# Reshaping a nanobody against a Pseudomonas monooxygenase

The surface this nanobody covered was part helix and part strand, with a few loop residues at its edges, and it mixed hydrophobic side chains with polar groups. It belonged to a putative quinol monooxygenase from Pseudomonas, possibly to just one domain of that protein. Every structure and outcome here came from computational prediction, and none was confirmed by experiment.

The target sequence: MNSTHLTVIRAQSDCAERLGVRLHDLLAPARAQAGCLGFEIRQAADDPMAWWLSGTWGSPGAMQQYFAAPWLQRVLDQALAEGLIGSLACPEQAA

The starting nanobody: QVQLQESGGGLVQAGGSLRLSCAVSGSFLIIINVDWYRQAPGKQRELVASLFLRTVTNYADSVKGRFTITRDNAKNTVYLQMNSLKPEDTAVYYCHANVLRPSSSSGSKNYWGQGTQVTVSS

Co-folded model of the target and the binder:
């Protein structure tokens, strides 16, 4: 049973490229994690300040482990400490 | 069904402390984001503190150094430790959470608690 998520991280002014570089540190550890079926980082086509992180996991448990991973927290903490992040959200889906 | 329940409010003298709790009920949940808001009579609701996963993302300037947001993953509970309370902190405090169910295809959803009253007397 596949579990999917989307996270949108918006950069502070003039920080979109630097944020992208920091976020790409997530690719190797996410893709190497057991249960990862796919993990992508994309800059939004209509908003260059927004970065989209999407993951597909082979089980609900694999996805929970991703969100609890220390390396994920470290990258987010570092990007925030560097002043790169304006906002973070997992978008709510309409029915 | 996901529900948020705040607790820990009450009456306290200026300079005192309170710890608010926001318990998130449900199984197999990931608490993505938790915000604490407050609303004083006649004022707009204002953001007090924000936590994304385990990373603090915001504190209102008026509470920096006095309030601390934390979470206990084992209990699905988020806390707001409020120290050095002032009369201007008097408000109803609301928990707001973005919660993801990994087995759901509909993504995350936002939930509000009912609020807990904090009253700080001089």
């Amino acid at each position: 049973m596949n579990s999917t998520h989307l996270t949108v991280i918006r950069a502070q002014s003039d920080c979109a490229e630097r944020l992208g570089v920091r976020l790409h540190d997530l690719l190797a550890p996410a893709r190497a994690q057991a249960g990862c079926l796919g993990f992508e980082i994309r800059q939004a086509a209509d908003d260059p300040m927004a970065w989209w992180l999407s993951g597909t996991w082979g089980s609900p448990g694999a996805m929970q482990q991703y969100f609890a991973a220390p390396w994920l927290q470290r990258v987010l903490d570092q990007a925030l400490a560097e002043g790169l992040i304006g906002s973070l959200a997992c978008p709510e889906q309409a029915a | 069904q996901v529900q948020l329940q705040e607790s820990g409010g009450g009456l306290v003298q200026a300079g005192g402390s309170l710890r608010l709790s926001c318990a998130v009920s449900g199984s197999f949940l990931i608490i993505i984001n938790v915000d604490w808001y407050r609303q004083a009579p006649g004022k707009q609701r204002e953001l007090v503190a924000s936590l994304f996963l385990r990373t603090v993302t915001n504190y209102a300037d008026s509470v920096k150094g006095r309030f601390t947001i934390t979470r206990d993953n084992a209990k699905n509970t988020v806390y707001l430790q409020m120290n050095s309370l002032k009369p201007e902190d008097t408000a109803v405090y609301y928990c707001h959470a973005n919660v993801l169910r990994p087995s759901s295809s509909s993504g995350s959803k936002n939930y509000w608690g009912q609020g807990t009253q904090v009253t700080v007397s001089s």

Residues are numbered sequentially along each chain, not by an antibody scheme. At the outset, the binder's CDR1 lay against the target's Met63, Gln64, Phe67 and Cys90. CDR2 reached the helical stretch from Leu72 to Leu80 and the strand at Leu88, while CDR3 extended to Glu92. Each step put one mutation into the best design so far and was judged against that design.

## Step 1: T55S

We began in CDR2, where the binder's Thr55 hydrogen-bonded to the target's Asp77 and rested against Asp77 and Leu80. Serine, which has the hydroxyl without the methyl, was disfavored by the calculation.

Ser55 bonded to Gln73 and Asp77 but left Leu80. The pose shifted too, and among other changes the binder's Ile30 lost Met63 and Phe67. The lost hydrophobic contact may have outweighed the gains in this setting.

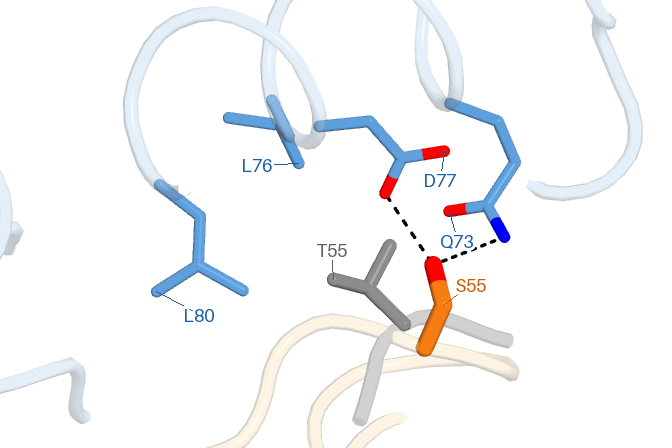
T55S, with the old side chain in gray, the new one in orange, and the target's Gln73, Leu76, Asp77 and Leu80 in blue. In every panel, a dashed line is a polar contact in that particular model; only those that persist from model to model count as bonds in the text.

## Step 2: N33L

The binder's Asn33, in CDR1, had no consistent contact with the target. With leucine there, predicted binding was improved.

Leu33 settled against the target's Ala89 and Cys90, whose small nonpolar side chains plausibly suited it better than they did an amide. The binder also moved: its Ile32 reached His5, Phe52 reached Thr7 and Val56 reached Leu76, although CDR3 gave up some contacts. N33L was carried forward.

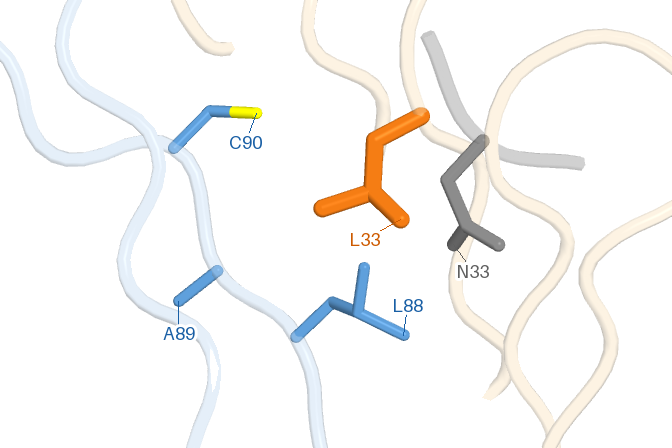
N33L beside the target's Leu88, Ala89 and Cys90.

## Step 3: N110W

In CDR3, the binder's Asn110 hydrogen-bonded to the backbone of the target's Cys90, and its own backbone bonded to Glu92. The tryptophan variant was a much poorer predicted binder.

Trp110 only grazed those two residues, and some CDR2 contacts vanished as well. A bulky ring probably could not replace a small amide fitted to exposed backbone.

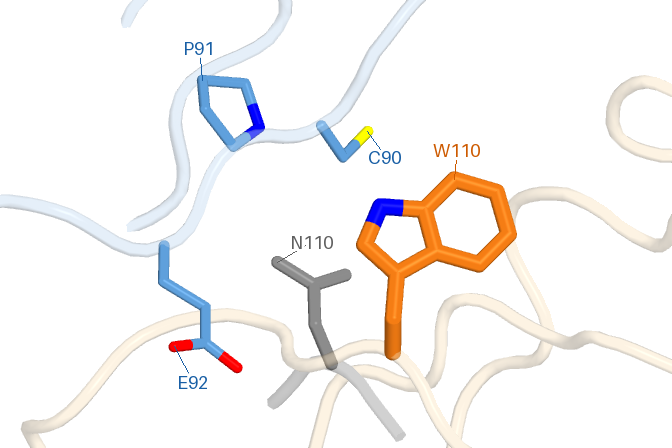
N110W near the target's Cys90, Pro91 and Glu92.

## Step 4: V56W

Back in CDR2, the binder's Val56 touched the target's Leu76 and Leu88. The calculation disfavored tryptophan here.

Trp56 spread across Leu80, Ile85, Ser87 and Leu88 but let go of Leu76. Reaching more of the surface was not enough, perhaps because the ring was too large for the space valine had occupied.

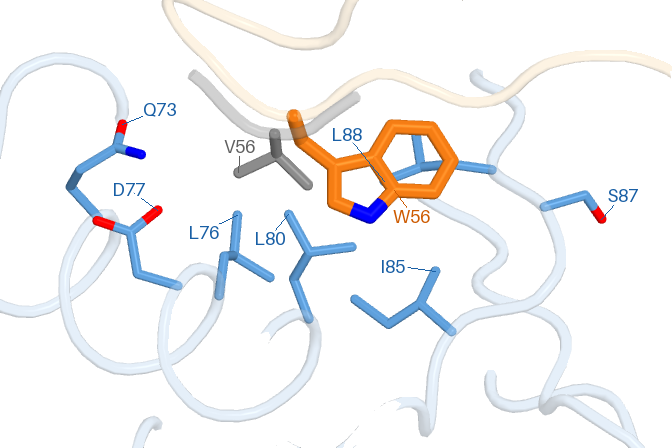
V56W among target residues including Leu76, Leu80, Ile85 and Leu88.

## Step 5: V56F

Next, the same valine between the target's Leu76 and Leu88 became phenylalanine. Predicted binding was reduced.

Phe56 kept both leucines and added Leu80 and Ile85, but the binder's neighboring Thr55 lost its hydrogen bond to Asp77. The ring matched the hydrophobic surface chemically, yet its bulk may have disturbed the loop.

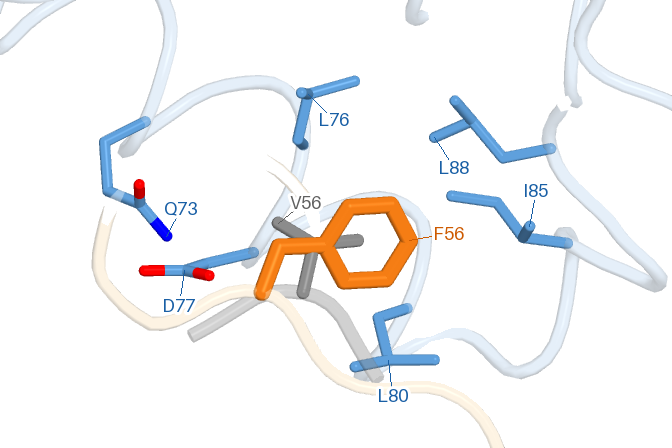
V56F with the target's Leu76, Asp77, Leu80, Ile85 and Leu88.

## Step 6: D35G

The binder's Asp35, at the end of CDR1, made no lasting contact with the target. Glycine in its place was strongly disfavored by the calculation.

Gly35 made none either, and the binder's Leu53 lost the target's Leu72. The contacts did little to explain so large an effect. Aspartate may have supported the nanobody's own structure, which a flexible glycine could have loosened.

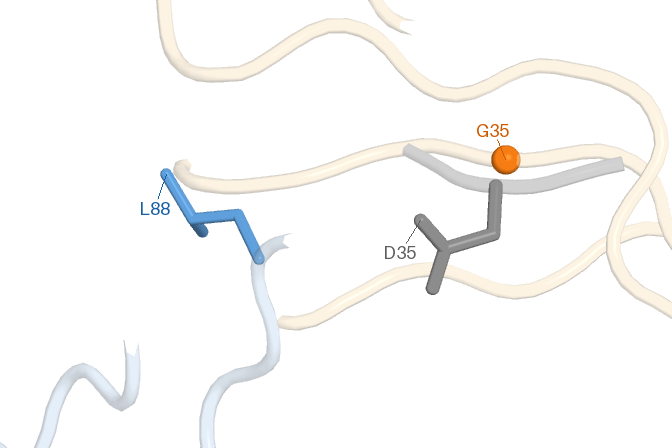
D35G, shown with the target's Leu88.

## Step 7: N110L

This mutation put leucine in place of the binder's Asn110, which bonded to the target's Cys90 backbone and to Glu92. Predicted binding was sharply reduced.

Leu110 leaned on Glu92 without either hydrogen bond. In a shifted pose, the binder's Leu33 left Ala89 and Cys90, though other CDR3 residues regained contacts. Leucine is close to asparagine in size, so this result and the tryptophan one together suggested that the polar amide mattered.

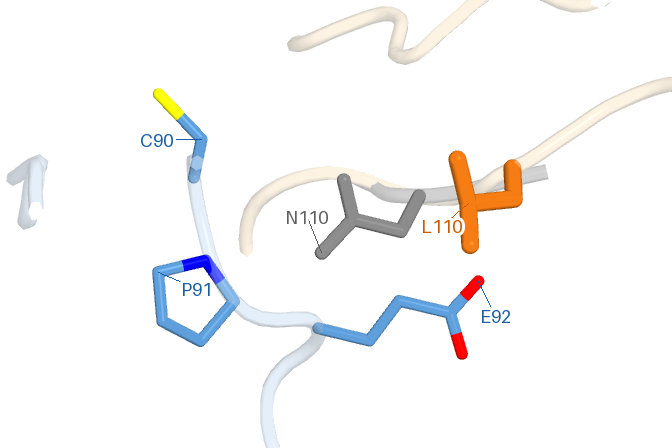
N110L alongside the target's Cys90, Pro91 and Glu92.

## Step 8: F52V

The binder's Phe52, in CDR2, spanned the target's Thr7, Leu76, Leu88 and Cys90. Shrinking it to valine gave a far poorer predicted binder.

Val52 held only Leu88. The pose changed, with the binder's Phe28 and Leu29 meeting Gln64 while Leu33 lost Ala89 and Cys90. Valine was hydrophobic but apparently too short to bridge helix and strands.

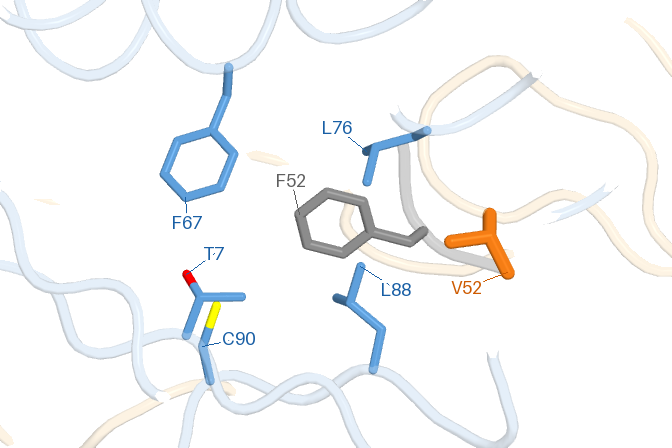
F52V facing the target's Thr7, Phe67, Leu76, Leu88 and Cys90.

## Step 9: L33Y

The binder's Leu33, resting on the target's Ala89 and Cys90, was changed to tyrosine. The calculation disfavored this by a wide margin.

Tyr33 touched the same residues, so the cost seemed to lie elsewhere. The binder's Asn58 lost its hydrogen bond to the Gly86 backbone, Asn98 lost its bond to His5, and Val56 left Leu76. The larger ring may have kept the surrounding surfaces from closing.

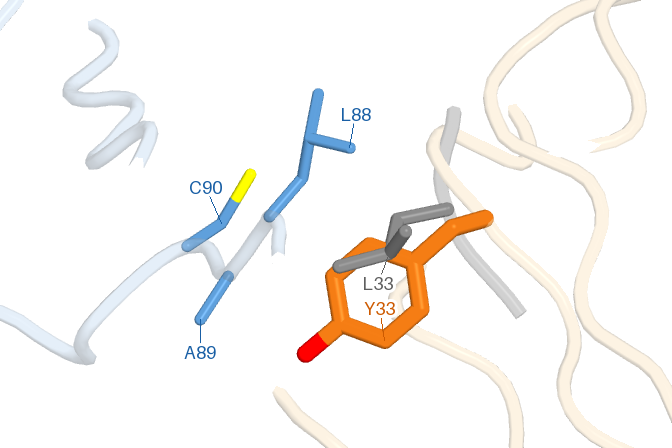
L33Y against the target's Leu88, Ala89 and Cys90.

## Step 10: F52G

Here glycine replaced the binder's Phe52, removing the ring that touched the target's Thr7, Leu76, Leu88 and Cys90. Predicted binding was greatly reduced.

The prediction found no reliable placement for this variant, so no new contacts could be described. Taken with the valine result, that suggested the ring anchored the interface.

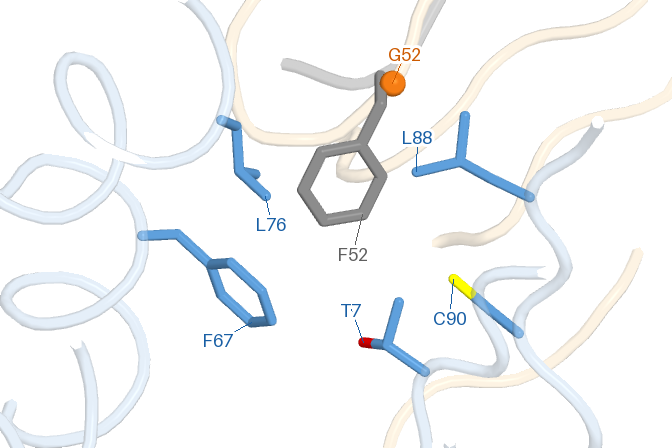
F52G laid onto the earlier design's pose, with the target's Thr7, Phe67, Leu76, Leu88 and Cys90.

## Step 11: L33E

Glutamate then took the place of the binder's Leu33, next to the target's Ala89 and Cys90. This design was a poorer predicted binder.

Glu33 found no stable partner. The pose shifted, and the contacts with His5, Thr7 and Leu76 that had arrived with leucine disappeared, while the binder's Arg54 met Ala68. A charged group probably had little to gain on this nonpolar patch.

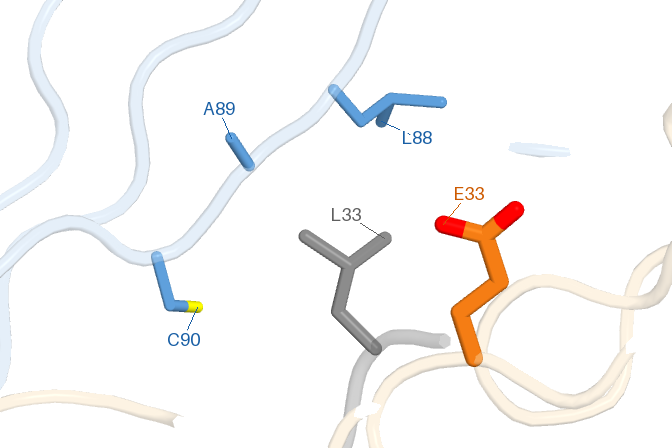
L33E near the target's Leu88, Ala89 and Cys90.

## Step 12: T55S

In the design carrying Leu33, the binder's Thr55 hydrogen-bonded to the target's Gln73 and Asp77. Serine was now favored by the calculation.

Ser55 kept both bonds, and the binder's Pro102 gained contact with Gln64. Why that was better remained unclear from the contacts alone. Unlike in the first step, though, threonine had no steady Leu80 contact to give up, so its methyl may have become dispensable. T55S joined N33L in the best design so far.

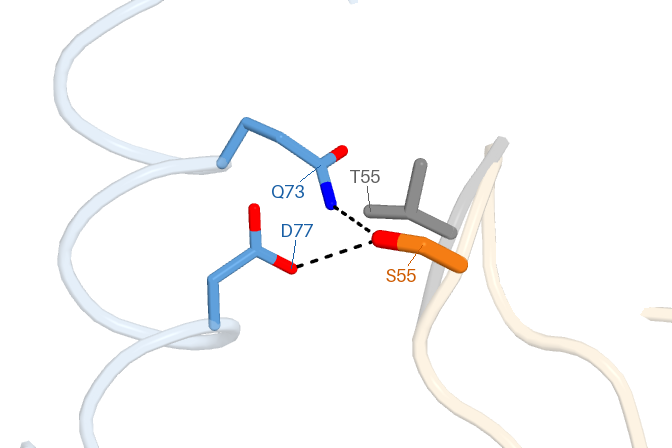
T55S with the target's Gln73 and Asp77.

## Step 13: V56Y

The binder's Val56, still touching the target's Leu76 and Leu88, was replaced by tyrosine. The result was a much poorer predicted binder.

Tyr56 lay against Leu76 and Leu80 and hydrogen-bonded to Asp77, but it left Leu88. Meanwhile the binder's Ser55 lost its own bond to Asp77, and Leu53 lost Leu72. As with the other aromatics, the ring seemed to win contacts at the expense of the existing fit.

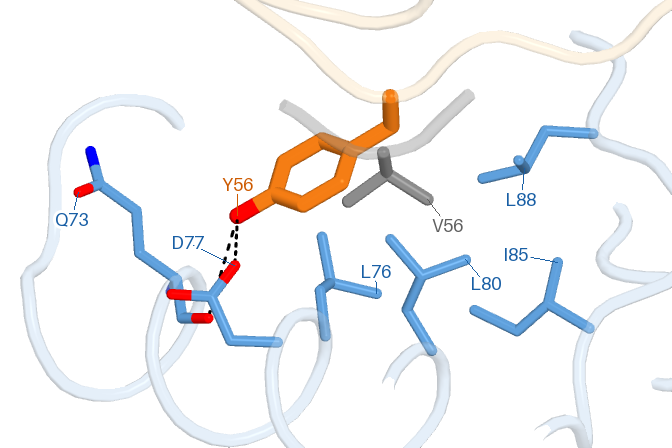
V56Y among target residues including Leu76, Asp77, Leu80 and Leu88.

## Step 14: S106T

The binder's Ser106, in CDR3, only brushed the target's Ser3. With threonine, predicted binding was essentially unchanged.

Thr106 had no persistent target contact, and the binder's Pro102 slipped off Gln64 without evident cost. This position probably lay too far out to matter, and serine stayed.

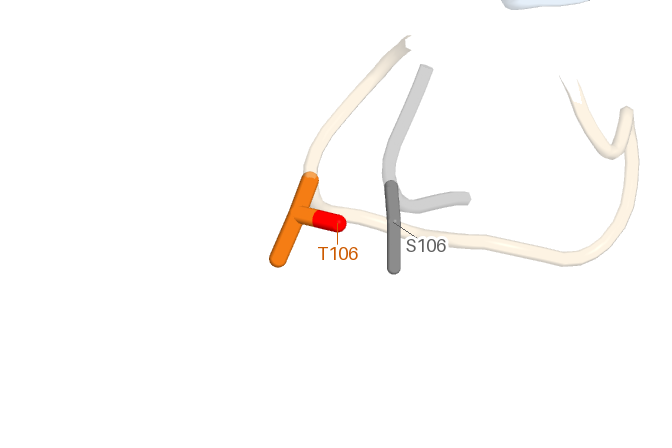
S106T, with no target residue close enough to be drawn.

## Step 15: T57I

In CDR2, the binder's Thr57 was just within reach of the target's Leu80. Isoleucine made the design a better predicted binder.

Ile57 nestled against Leu80, Ser87 and Leu88, and the binder's Leu33 also gained Leu88, while Val56 withdrew from Leu76 and Leu88. Isoleucine kept threonine's branched shape but was longer and wholly nonpolar, which likely suited the leucines. T57I was carried forward.

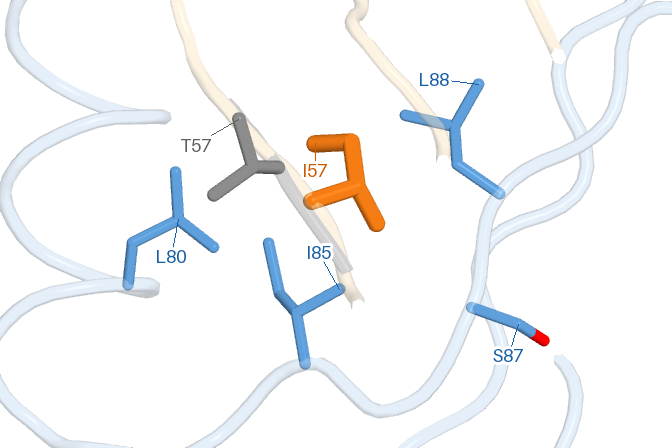
T57I beside the target's Leu80, Ile85, Ser87 and Leu88.

## Step 16: S55K

The binder's Ser55, hydrogen-bonded to the target's Gln73 and Asp77, was changed to lysine. The calculation showed no clear preference between them.

Lys55 kept a bond to Gln73, formed a salt bridge with Asp77 and stretched along Leu76 and Leu80. The cost of restraining and desolvating a long, charged side chain may have offset those contacts. Serine was retained.

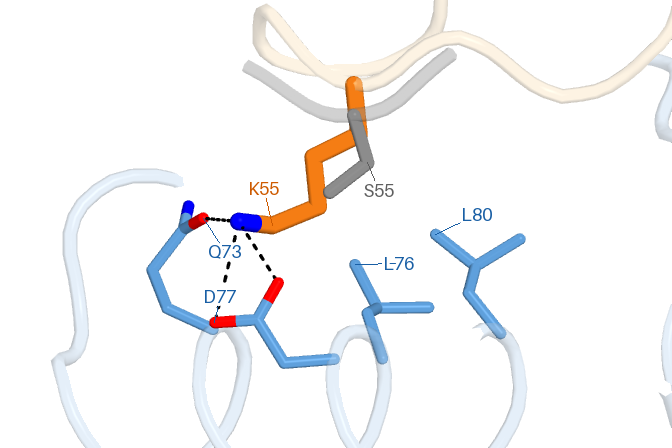
S55K with the target's Gln73, Leu76, Asp77 and Leu80.

## Step 17: S105I

The binder's Ser105, in CDR3, made only glancing contact with the target's Met1 and Ser3. Isoleucine left predicted binding about where it had been.

Ile105 skimmed the same residues, presumably with too little surface nearby to bury a hydrophobic group. The mutation was not kept.

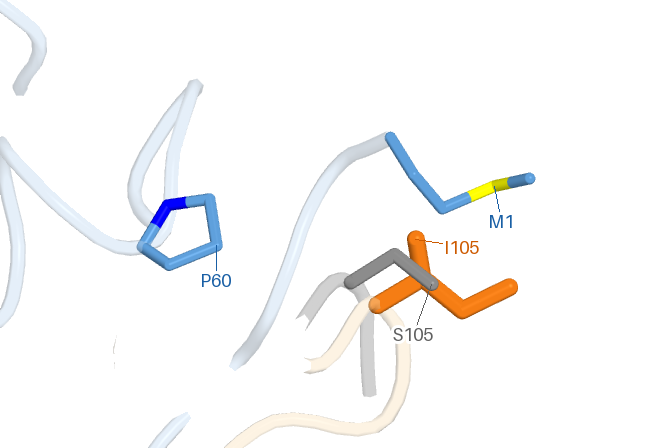
S105I near the target's Met1 and Pro60.

## The resulting design: N33L/T55S/T57I

The best design overall emerged from step 15. It was a far better predicted binder than the starting nanobody, and its interface was modelled with confidence.

Its sequence: QVQLQESGGGLVQAGGSLRLSCAVSGSFLIIILVDWYRQAPGKQRELVASLFLRSVINYADSVKGRFTITRDNAKNTVYLQMNSLKPEDTAVYYCHANVLRPSSSSGSKNYWGQGTQVTVSS

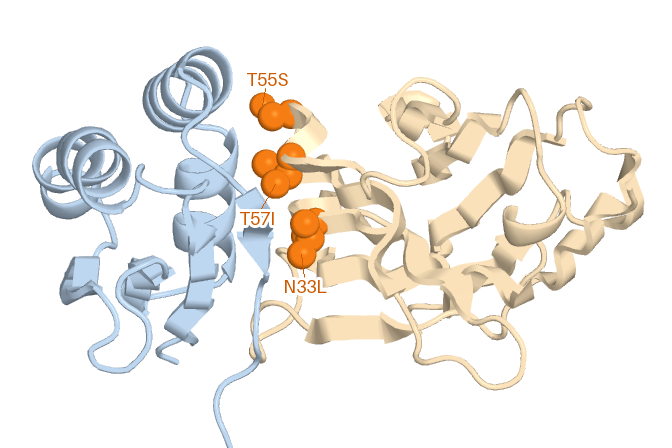
The whole final complex, with the target in pale blue, the binder in pale orange, and the side chains that differ from the start as orange spheres.

## What this target wants from a binder

The predictions favored a hydrophobic center with closely matched side chains. The binder's Phe52 bridged the target's Thr7, Leu76, Leu88 and Cys90, and smaller residues did much worse. Around it, the calculation preferred medium-sized aliphatic groups: leucine at binder position 33 over Leu88 to Cys90, and isoleucine at 57 against Leu80 and Leu88. The binder's Ile30, Ile32, Leu53 and Leu100 covered the helical side, though they were never varied.

At the rim, the predictions favored polar partners. Asparagine at binder position 110 suited the target's backbone around Cys90 and Glu92, and the untested Asn58 and Asn98 bonded to Gly86 and His5. Position 55 did well with a hydrogen-bond donor for Gln73 and Asp77. Serine beat threonine only after Leu33 was in place, and lysine later matched serine.

The calculation argued against aromatic rings at binder position 56, tyrosine or glutamate at 33, hydrophobic replacements at 110, and glycine in place of Asp35. The mutations tried at 105 and 106 made little difference. Overall, the predictions favored filling nonpolar gaps with modest side chains while preserving the aromatic anchor and the hydrogen bonds around it.